# Nanobody substitutions against a Flavobacteriales helix-turn-helix regulator

A glutamate on one of the target's helices stood out in this site, with a leucine, a tryptophan and an arginine of the starting nanobody gathered around it. The target was a helix-turn-helix transcriptional regulator from Flavobacteriales, possibly just one domain of it.

Target sequence: MVDKIDFQKALGRRIKDLRETKNVSQAELAALCNFEKSNMNRIESGKTCPSSYTLYKISTALEVKLSEVTSVIS

Starting nanobody (VHH): QVQLQESGGGLVQPGGSLRLSCAASGSISSNNNMGWYRQVPGKERELVATITSLGITGFADSARGRFTISRGNAKNTVYLQMNNLKPEDTAVYYCWSRIIGTRAPATWGQGTQVTVSS

All structures and changes in binding described here were computed from modelled interfaces, and none was measured. Residues are numbered sequentially along each chain, without an antibody numbering scheme.

That glutamate, Glu28, formed a salt bridge with the binder's Arg98 and lay against its Trp96 and Leu47. Nearby, the target's Leu32 met Thr50 and Thr52 of CDR2. CDR3 hydrogen-bonded to the target's loop residue Asn23, and framework Arg64 to the target's Asn34. Each trial was compared with its parent, the best design up to that point.

## Trial 1: T50R

T50R was predicted to impair binding. The binder's Thr50, in CDR2, had rested against the target's Leu32, and the arginine variant could not be docked with confidence. Although Glu28 offered an opposite charge nearby, a long, charged side chain probably fitted poorly beside the leucine. The substitution was dropped.

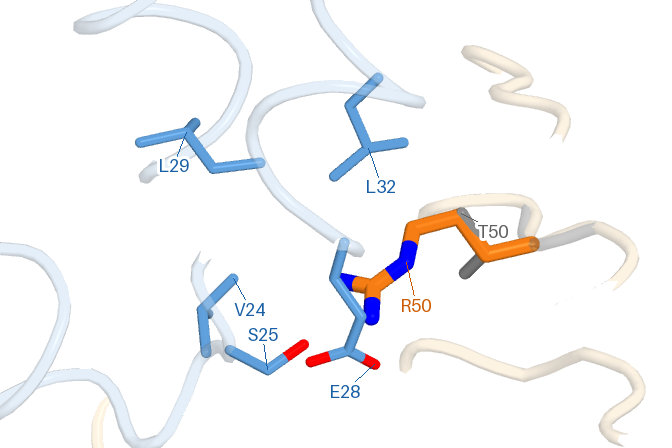
T50R laid onto the parent's pose near target Glu28 and Leu32, with the old side chain gray, the new one orange and target residues blue. Dashes in these pictures mark polar contacts in a single prediction; the text follows the consensus of the predictions, so the two can differ.

## Trial 2: G58N

With G58N, the nanobody was predicted to bind more weakly. Gly58 of CDR2 had only grazed the target's Ala31 and Leu32, and the variant had no reliable pose. A glycine can let a backbone approach a helix closely, so there may have been no room for asparagine. Gly58 stayed.

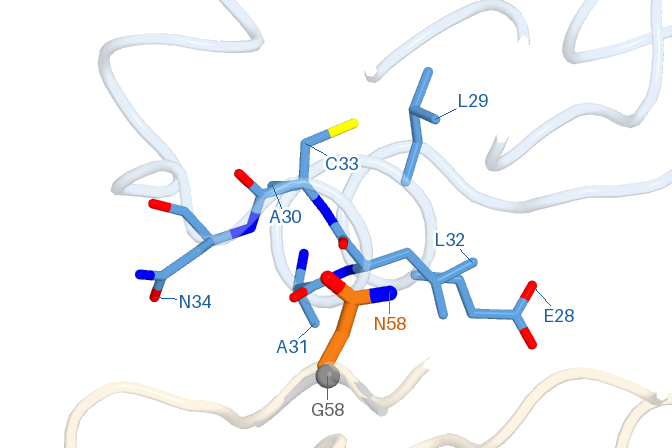
G58N superimposed on the parent's pose, near target Ala31, Leu32 and Asn34.

## Trial 3: I56V, G58S and F59N

Together, I56V, G58S and F59N were predicted to impair binding. All lay in CDR2 and replaced light contacts: Ile56 with the target's Leu32 and Thr60, Gly58 with Ala31 and Leu32, and Phe59 with Ala31. The variant's placement was uncertain. Crowding at position 58 was again plausible, but could not be separated from the other changes. None was kept.

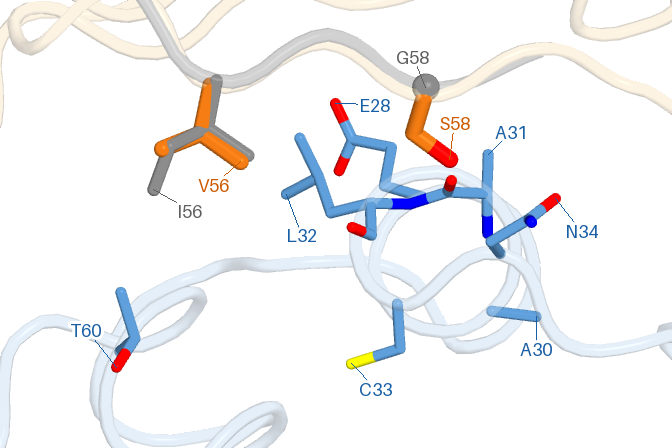
G58S and I56V laid onto the parent's pose, near target Ala31, Leu32 and Thr60.

## Trial 4: G101D

G101D was predicted to improve binding. Gly101 of CDR3 had hardly reached the target's Lys22, whereas aspartate lay against that lysine and formed a salt bridge with it. Giving the positive charge a partner was the likely source of the gain. This variant became the parent.

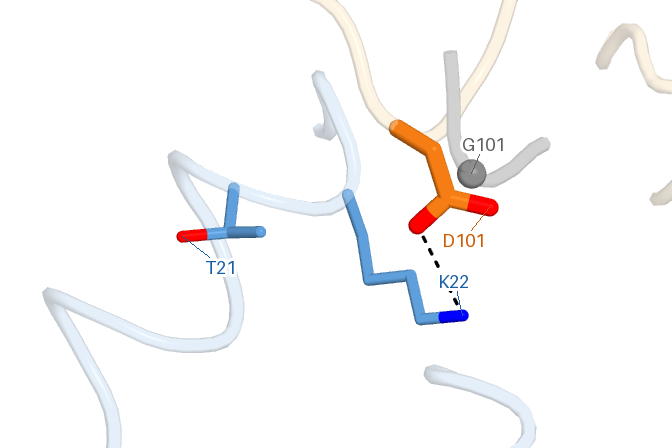
G101D beside target Thr21 and Lys22.

## Trial 5: T52R, L54V and T102L

The variant carrying T52R, L54V and T102L was predicted to bind more weakly. In CDR2, Arg52 kept the threonine's contact with the target's Leu32, and added a salt bridge to Glu63 and a hydrogen bond to the Ala61 backbone. Val54 lay against Glu63 as leucine had.

In CDR3, Thr102 had brushed the target's Glu20, Thr21 and Asn23. Leu102 bonded to Asn23 through its backbone, while the binder's Ala104 lost its own bond to that residue. The new polar contacts may not have repaid a disturbance of CDR3, but no single substitution could be blamed. The set was discarded.

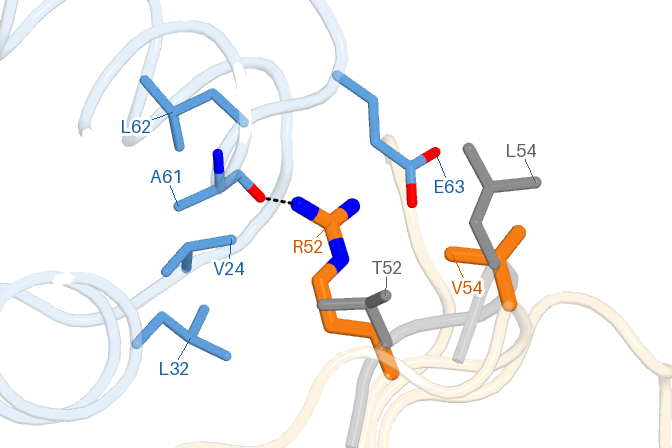
T52R and L54V near target Leu32, Ala61 and Glu63.

## Trial 6: D101E

D101E left predicted binding about the same. Glutamate preserved the packing and salt bridge with the target's Lys22, and a hydrogen bond appeared between its backbone and that of Thr21. Either acid seemed able to serve the lysine. The parent kept Asp101.

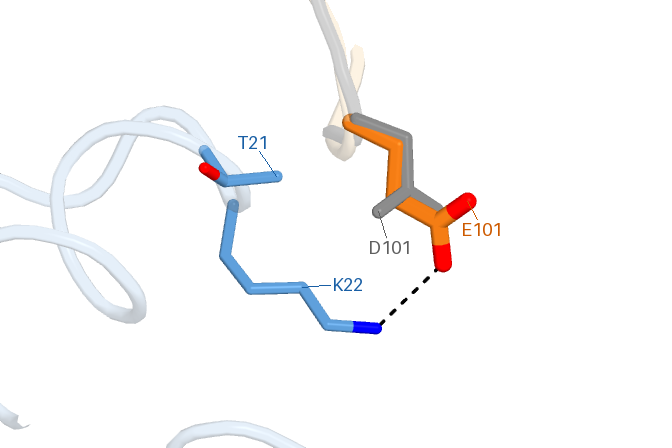
D101E next to target Thr21 and Lys22.

## Trial 7: G58L

G58L was predicted to impair binding severely. Leucine might have seemed a good match for the target's Ala31 and Leu32, which the glycine had skimmed, yet no dependable pose emerged. Polar and hydrophobic replacements had now both fared badly, suggesting that position 58 lacked space or needed glycine's backbone flexibility. Glycine was retained.

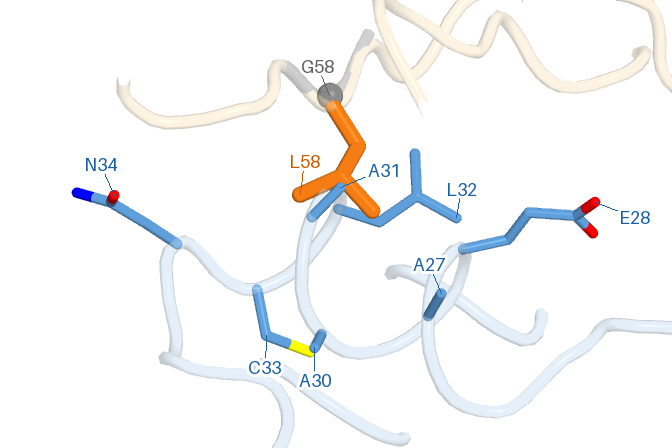
G58L overlaid on the parent's pose, near target Ala31, Leu32 and Asn34.

## Trial 8: T50I

The T50I variant was predicted to bind more tightly. Isoleucine held the threonine's contact with the target's Leu32 and also packed against Glu28. It branches like threonine but is slightly larger and has no hydroxyl. Taken with the arginine result, this suggested a space suited to a compact hydrophobic side chain. Ile50 was carried forward.

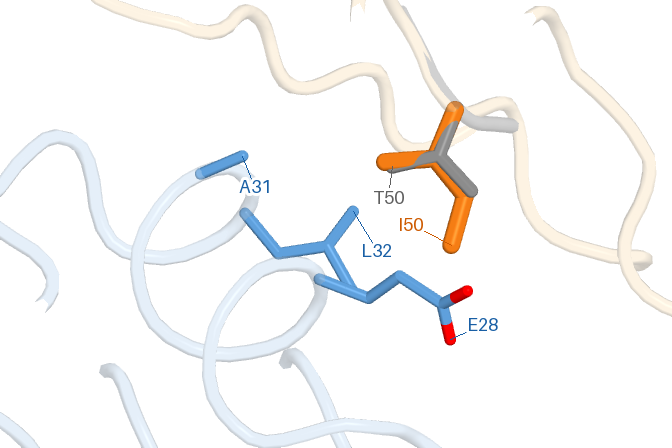
T50I beside target Glu28, Ala31 and Leu32.

## Trial 9: F59L

F59L made no appreciable difference to predicted binding. Like phenylalanine, leucine made only glancing contact with the target's Ala31, so the aromatic ring appeared dispensable. Elsewhere, the binder's Asp61 came against the target's Glu36, an unpromising pairing of like charges. The parent was unchanged.

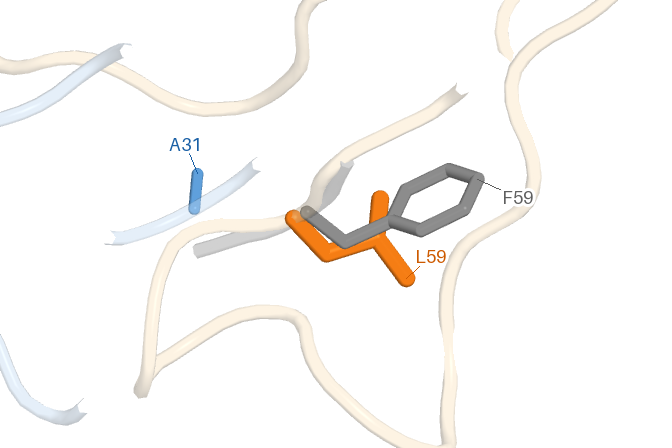
F59L near target Ala31.

## Trial 10: T57I

Predicted binding held steady with T57I. Both side chains at this CDR2 position lay at the fringe of the target's Leu32, although the neighbouring Ile56 settled more firmly against it in the variant. The exchange that had helped at position 50 probably buried too little surface here. Thr57 remained.

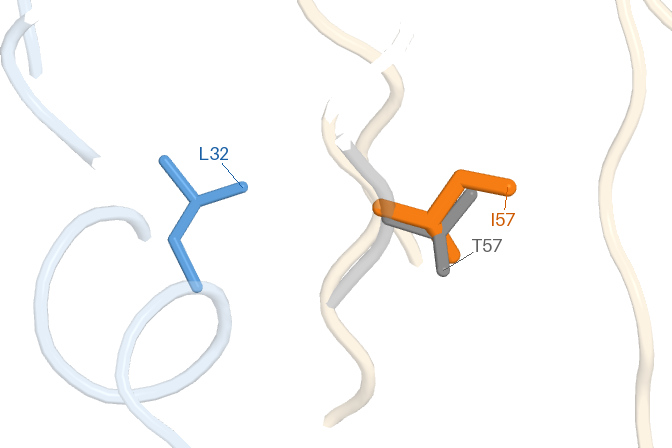
T57I near target Leu32.

## Trial 11: S53K

S53K was predicted to bind about as tightly as the parent. Ser53 of CDR2 had hydrogen-bonded to the target's Glu63, while lysine made slight contact and no salt bridge. Either the hydrogen bond was worth little or general charge attraction offset its loss. Lysine was not adopted.

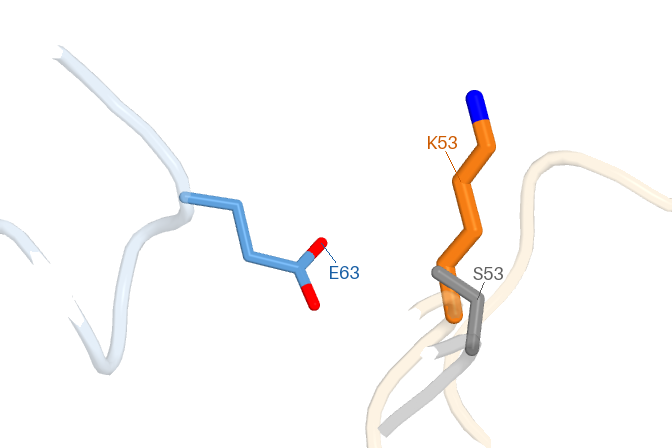
S53K near target Glu63.

## Trial 12: N33D, F59N and R98G

Combining N33D, F59N and R98G was predicted to weaken binding greatly, and the variant could not be placed reliably. Asn33 of CDR1 and Phe59 had only brushed the target's Val24 and Ala31, respectively. Arg98, however, had supplied the salt bridge to Glu28, along with packing on Asn23 and a hydrogen bond to its backbone. Its removal was the likeliest cause, though it was not tested alone and F59N had also appeared in an earlier weakened variant. All were rejected.

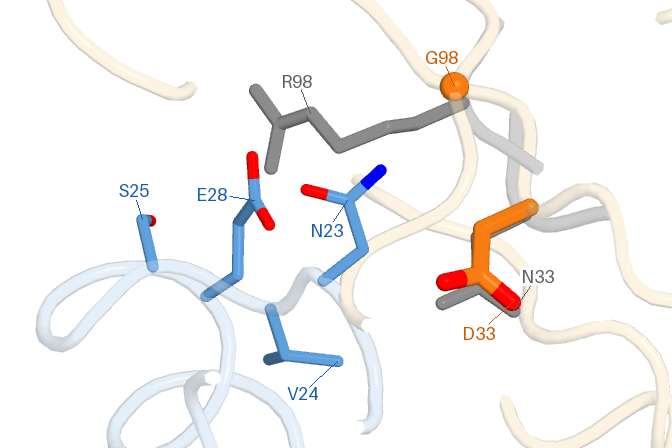
R98G and N33D laid onto the parent's pose, near target Asn23, Val24 and Glu28.

## Trial 13: I56Y

I56Y had little effect on predicted binding. In this parent, Ile56 rested on the target's Thr60, and tyrosine did the same. The position evidently had room for a ring but found no further use for it. Isoleucine stayed.

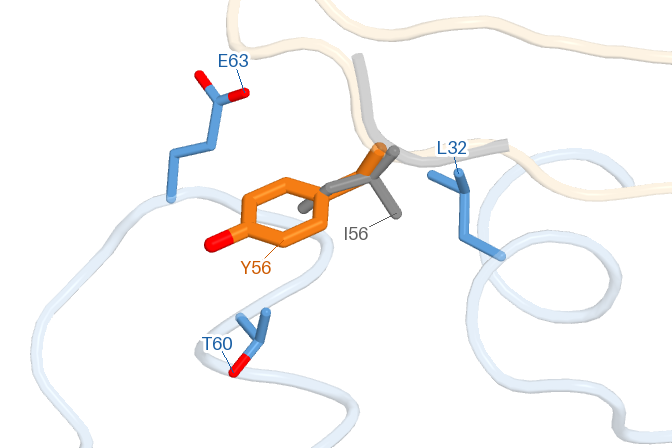
I56Y near target Leu32, Thr60 and Glu63.

## Trial 14: I56R

I56R was predicted to improve binding. The contacts did not explain this, since arginine gave up the packing on the target's Thr60 and only skimmed it and Leu32. Attraction to the nearby Glu63 was a possibility, although this model showed no salt bridge between them. Arg56 passed into the parent.

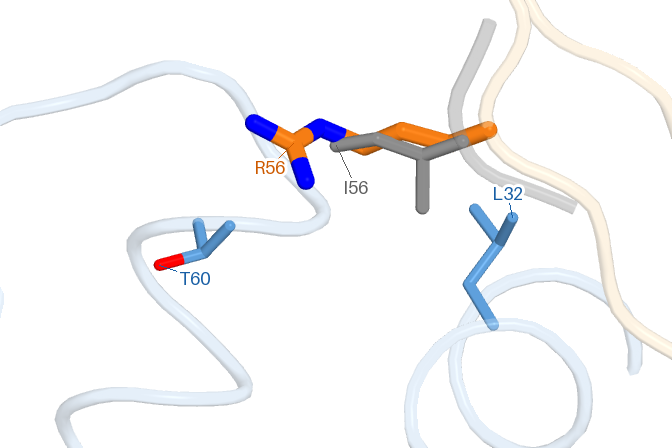
I56R near target Leu32 and Thr60.

## Trial 15: W96K

With W96K, binding was predicted to weaken. Trp96, at the base of CDR3, had packed against the target's Glu28, and lysine formed a salt bridge there instead. The binder's Arg98 lost its own bridge to Glu28, and its hydrogen bond moved from the backbone of Asn23 to the side chain. The lysine apparently competed for a charge that already had a partner. It was not kept.

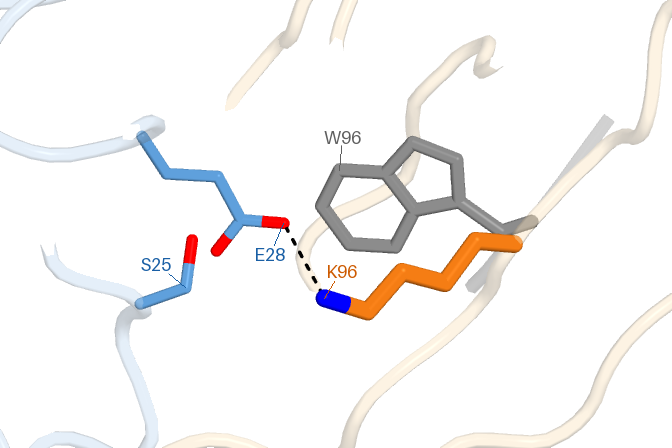
W96K beside target Ser25 and Glu28.

## Trial 16: I99P

I99P was predicted to leave binding essentially unchanged. This CDR3 position hydrogen-bonded to the target's Asn23 through its backbone, and the bond survived with proline. Because proline has no amide hydrogen, the carbonyl was presumably responsible, leaving the side chain little to do. Ile99 was retained.

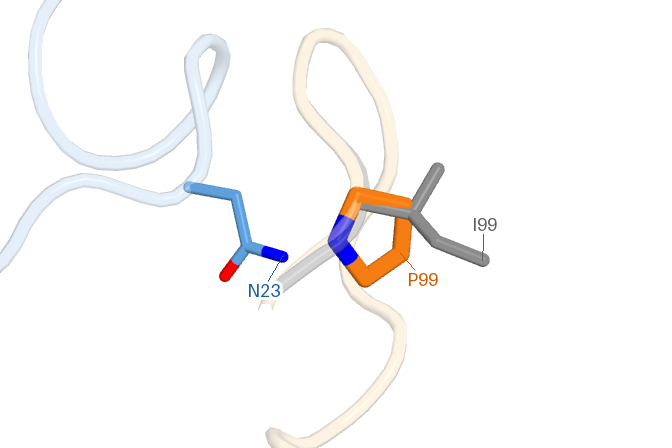
I99P beside target Asn23.

## Trial 17: L54V, W96M and I100F

The combination of L54V, W96M and I100F was predicted to bind more tightly. Ile100 of CDR3 had lightly touched the target's Lys22, Asn23 and Glu63, whereas phenylalanine packed against Lys22, Val24, Leu62 and Glu63. The adjacent Asp101 gained packing and a backbone-to-backbone hydrogen bond with Lys22, while Arg98 lost its bond to the Asn23 backbone.

Val54 and Met96 made looser contact than their predecessors with the target's Glu63 and Glu28, respectively. A ring covering hydrophobic surface was therefore the most plausible benefit, but no variant isolated it. All three substitutions were carried forward.

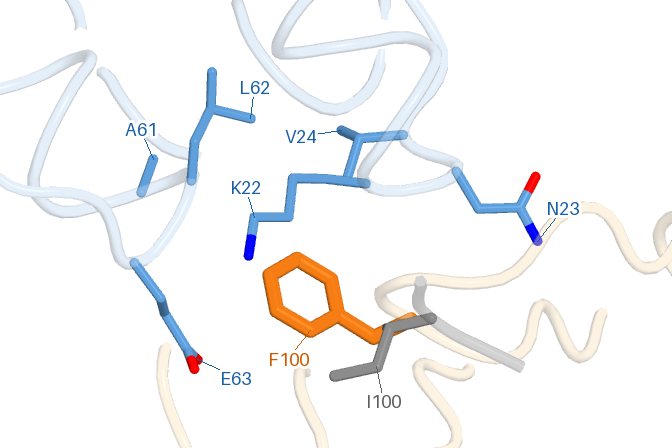
I100F among target Lys22, Val24, Leu62 and Glu63.

## Trial 18: T57I

On this newer parent, T57I was again predicted to be neutral. Threonine and isoleucine each made only marginal contact with the target's Leu32, consistent with a peripheral position. Thr57 stayed.

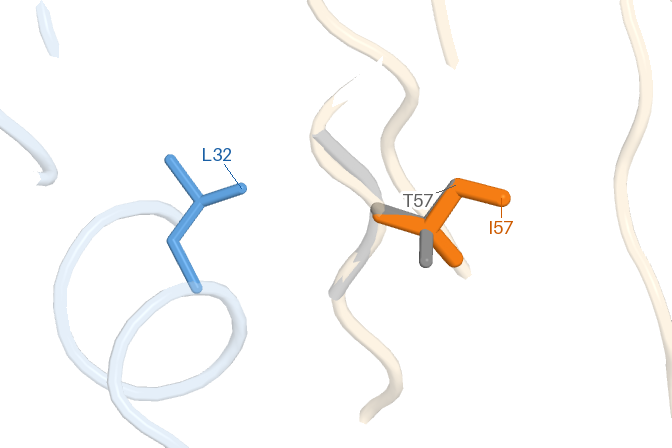
T57I on the newer parent, near target Leu32.

## Trial 19: D101L

D101L was predicted to impair binding. Leucine kept the packing and backbone hydrogen bond with the target's Lys22 but could not form the salt bridge. The binder's Thr102 switched from a side-chain to a backbone bond with Asn23, and its Arg103 came against the target's Glu20. With both acids outperforming uncharged residues at position 101, negative charge seemed to be what mattered. Asp101 was kept.

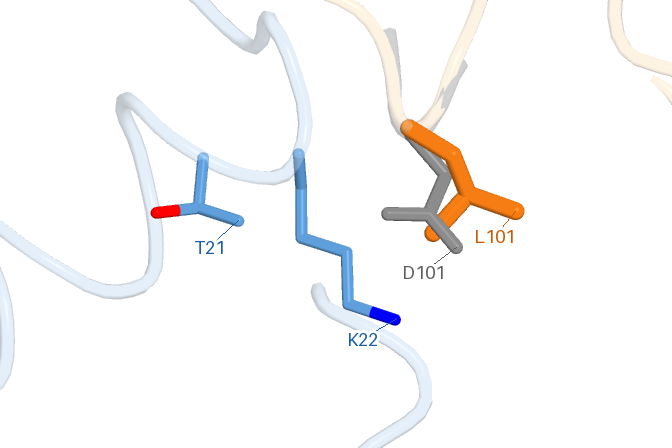
D101L beside target Thr21 and Lys22.

## The final design

The best design came from trial 17 and carried T50I, L54V, I56R, W96M, I100F and G101D. It was predicted to bind far more tightly than the starting nanobody, and its interface was modelled with confidence.

Final sequence: QVQLQESGGGLVQPGGSLRLSCAASGSISSNNNMGWYRQVPGKERELVAIITSVGRTGFADSARGRFTISRGNAKNTVYLQMNNLKPEDTAVYYCMSRIFDTRAPATWGQGTQVTVSS

In this model, Arg56 packed on the target's Thr60 and did form a salt bridge with Glu63. Framework Tyr37 hydrogen-bonded to the target's Ser25 and Glu28. The binder's Asp61 remained near the like charge of Glu36, and no trial substituted it.

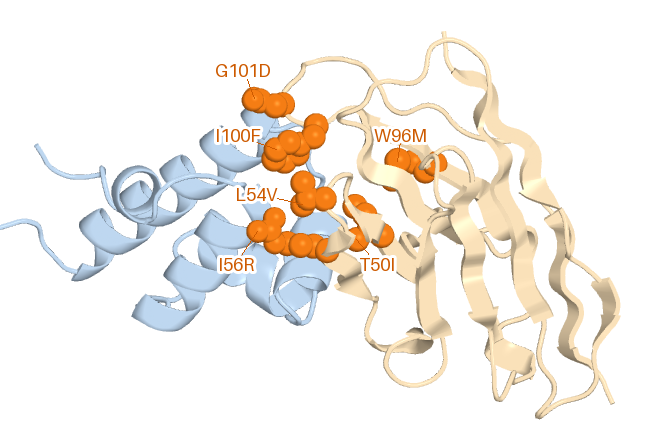
The final complex, with the target pale blue, the binder pale orange and side chains that differ from the start as orange spheres.

## What the predictions favored for this target

The predictions favored an acid at binder position 101 for the target's Lys22, and arginine at 56, near Glu63. Arg98 appeared to be the preferred partner for Glu28, supported by framework Tyr37 and Leu47. A compact hydrophobic residue at 50 suited Leu32, with glycine preserved at 58. An aromatic ring at 100 probably suited Val24 and Leu62, though that evidence came from a combined change. The modelled interface also held hydrogen bonds from positions 99, 102 and 104 to Asn23, and from Arg64 to Asn34.

The substitutions tried singly at 53, 57, 59 and 99 changed little. The predictions argued against adding a side chain at 58, placing arginine at 50, setting a rival positive charge at 96, removing the acid at 101 and, less directly, giving up Arg98.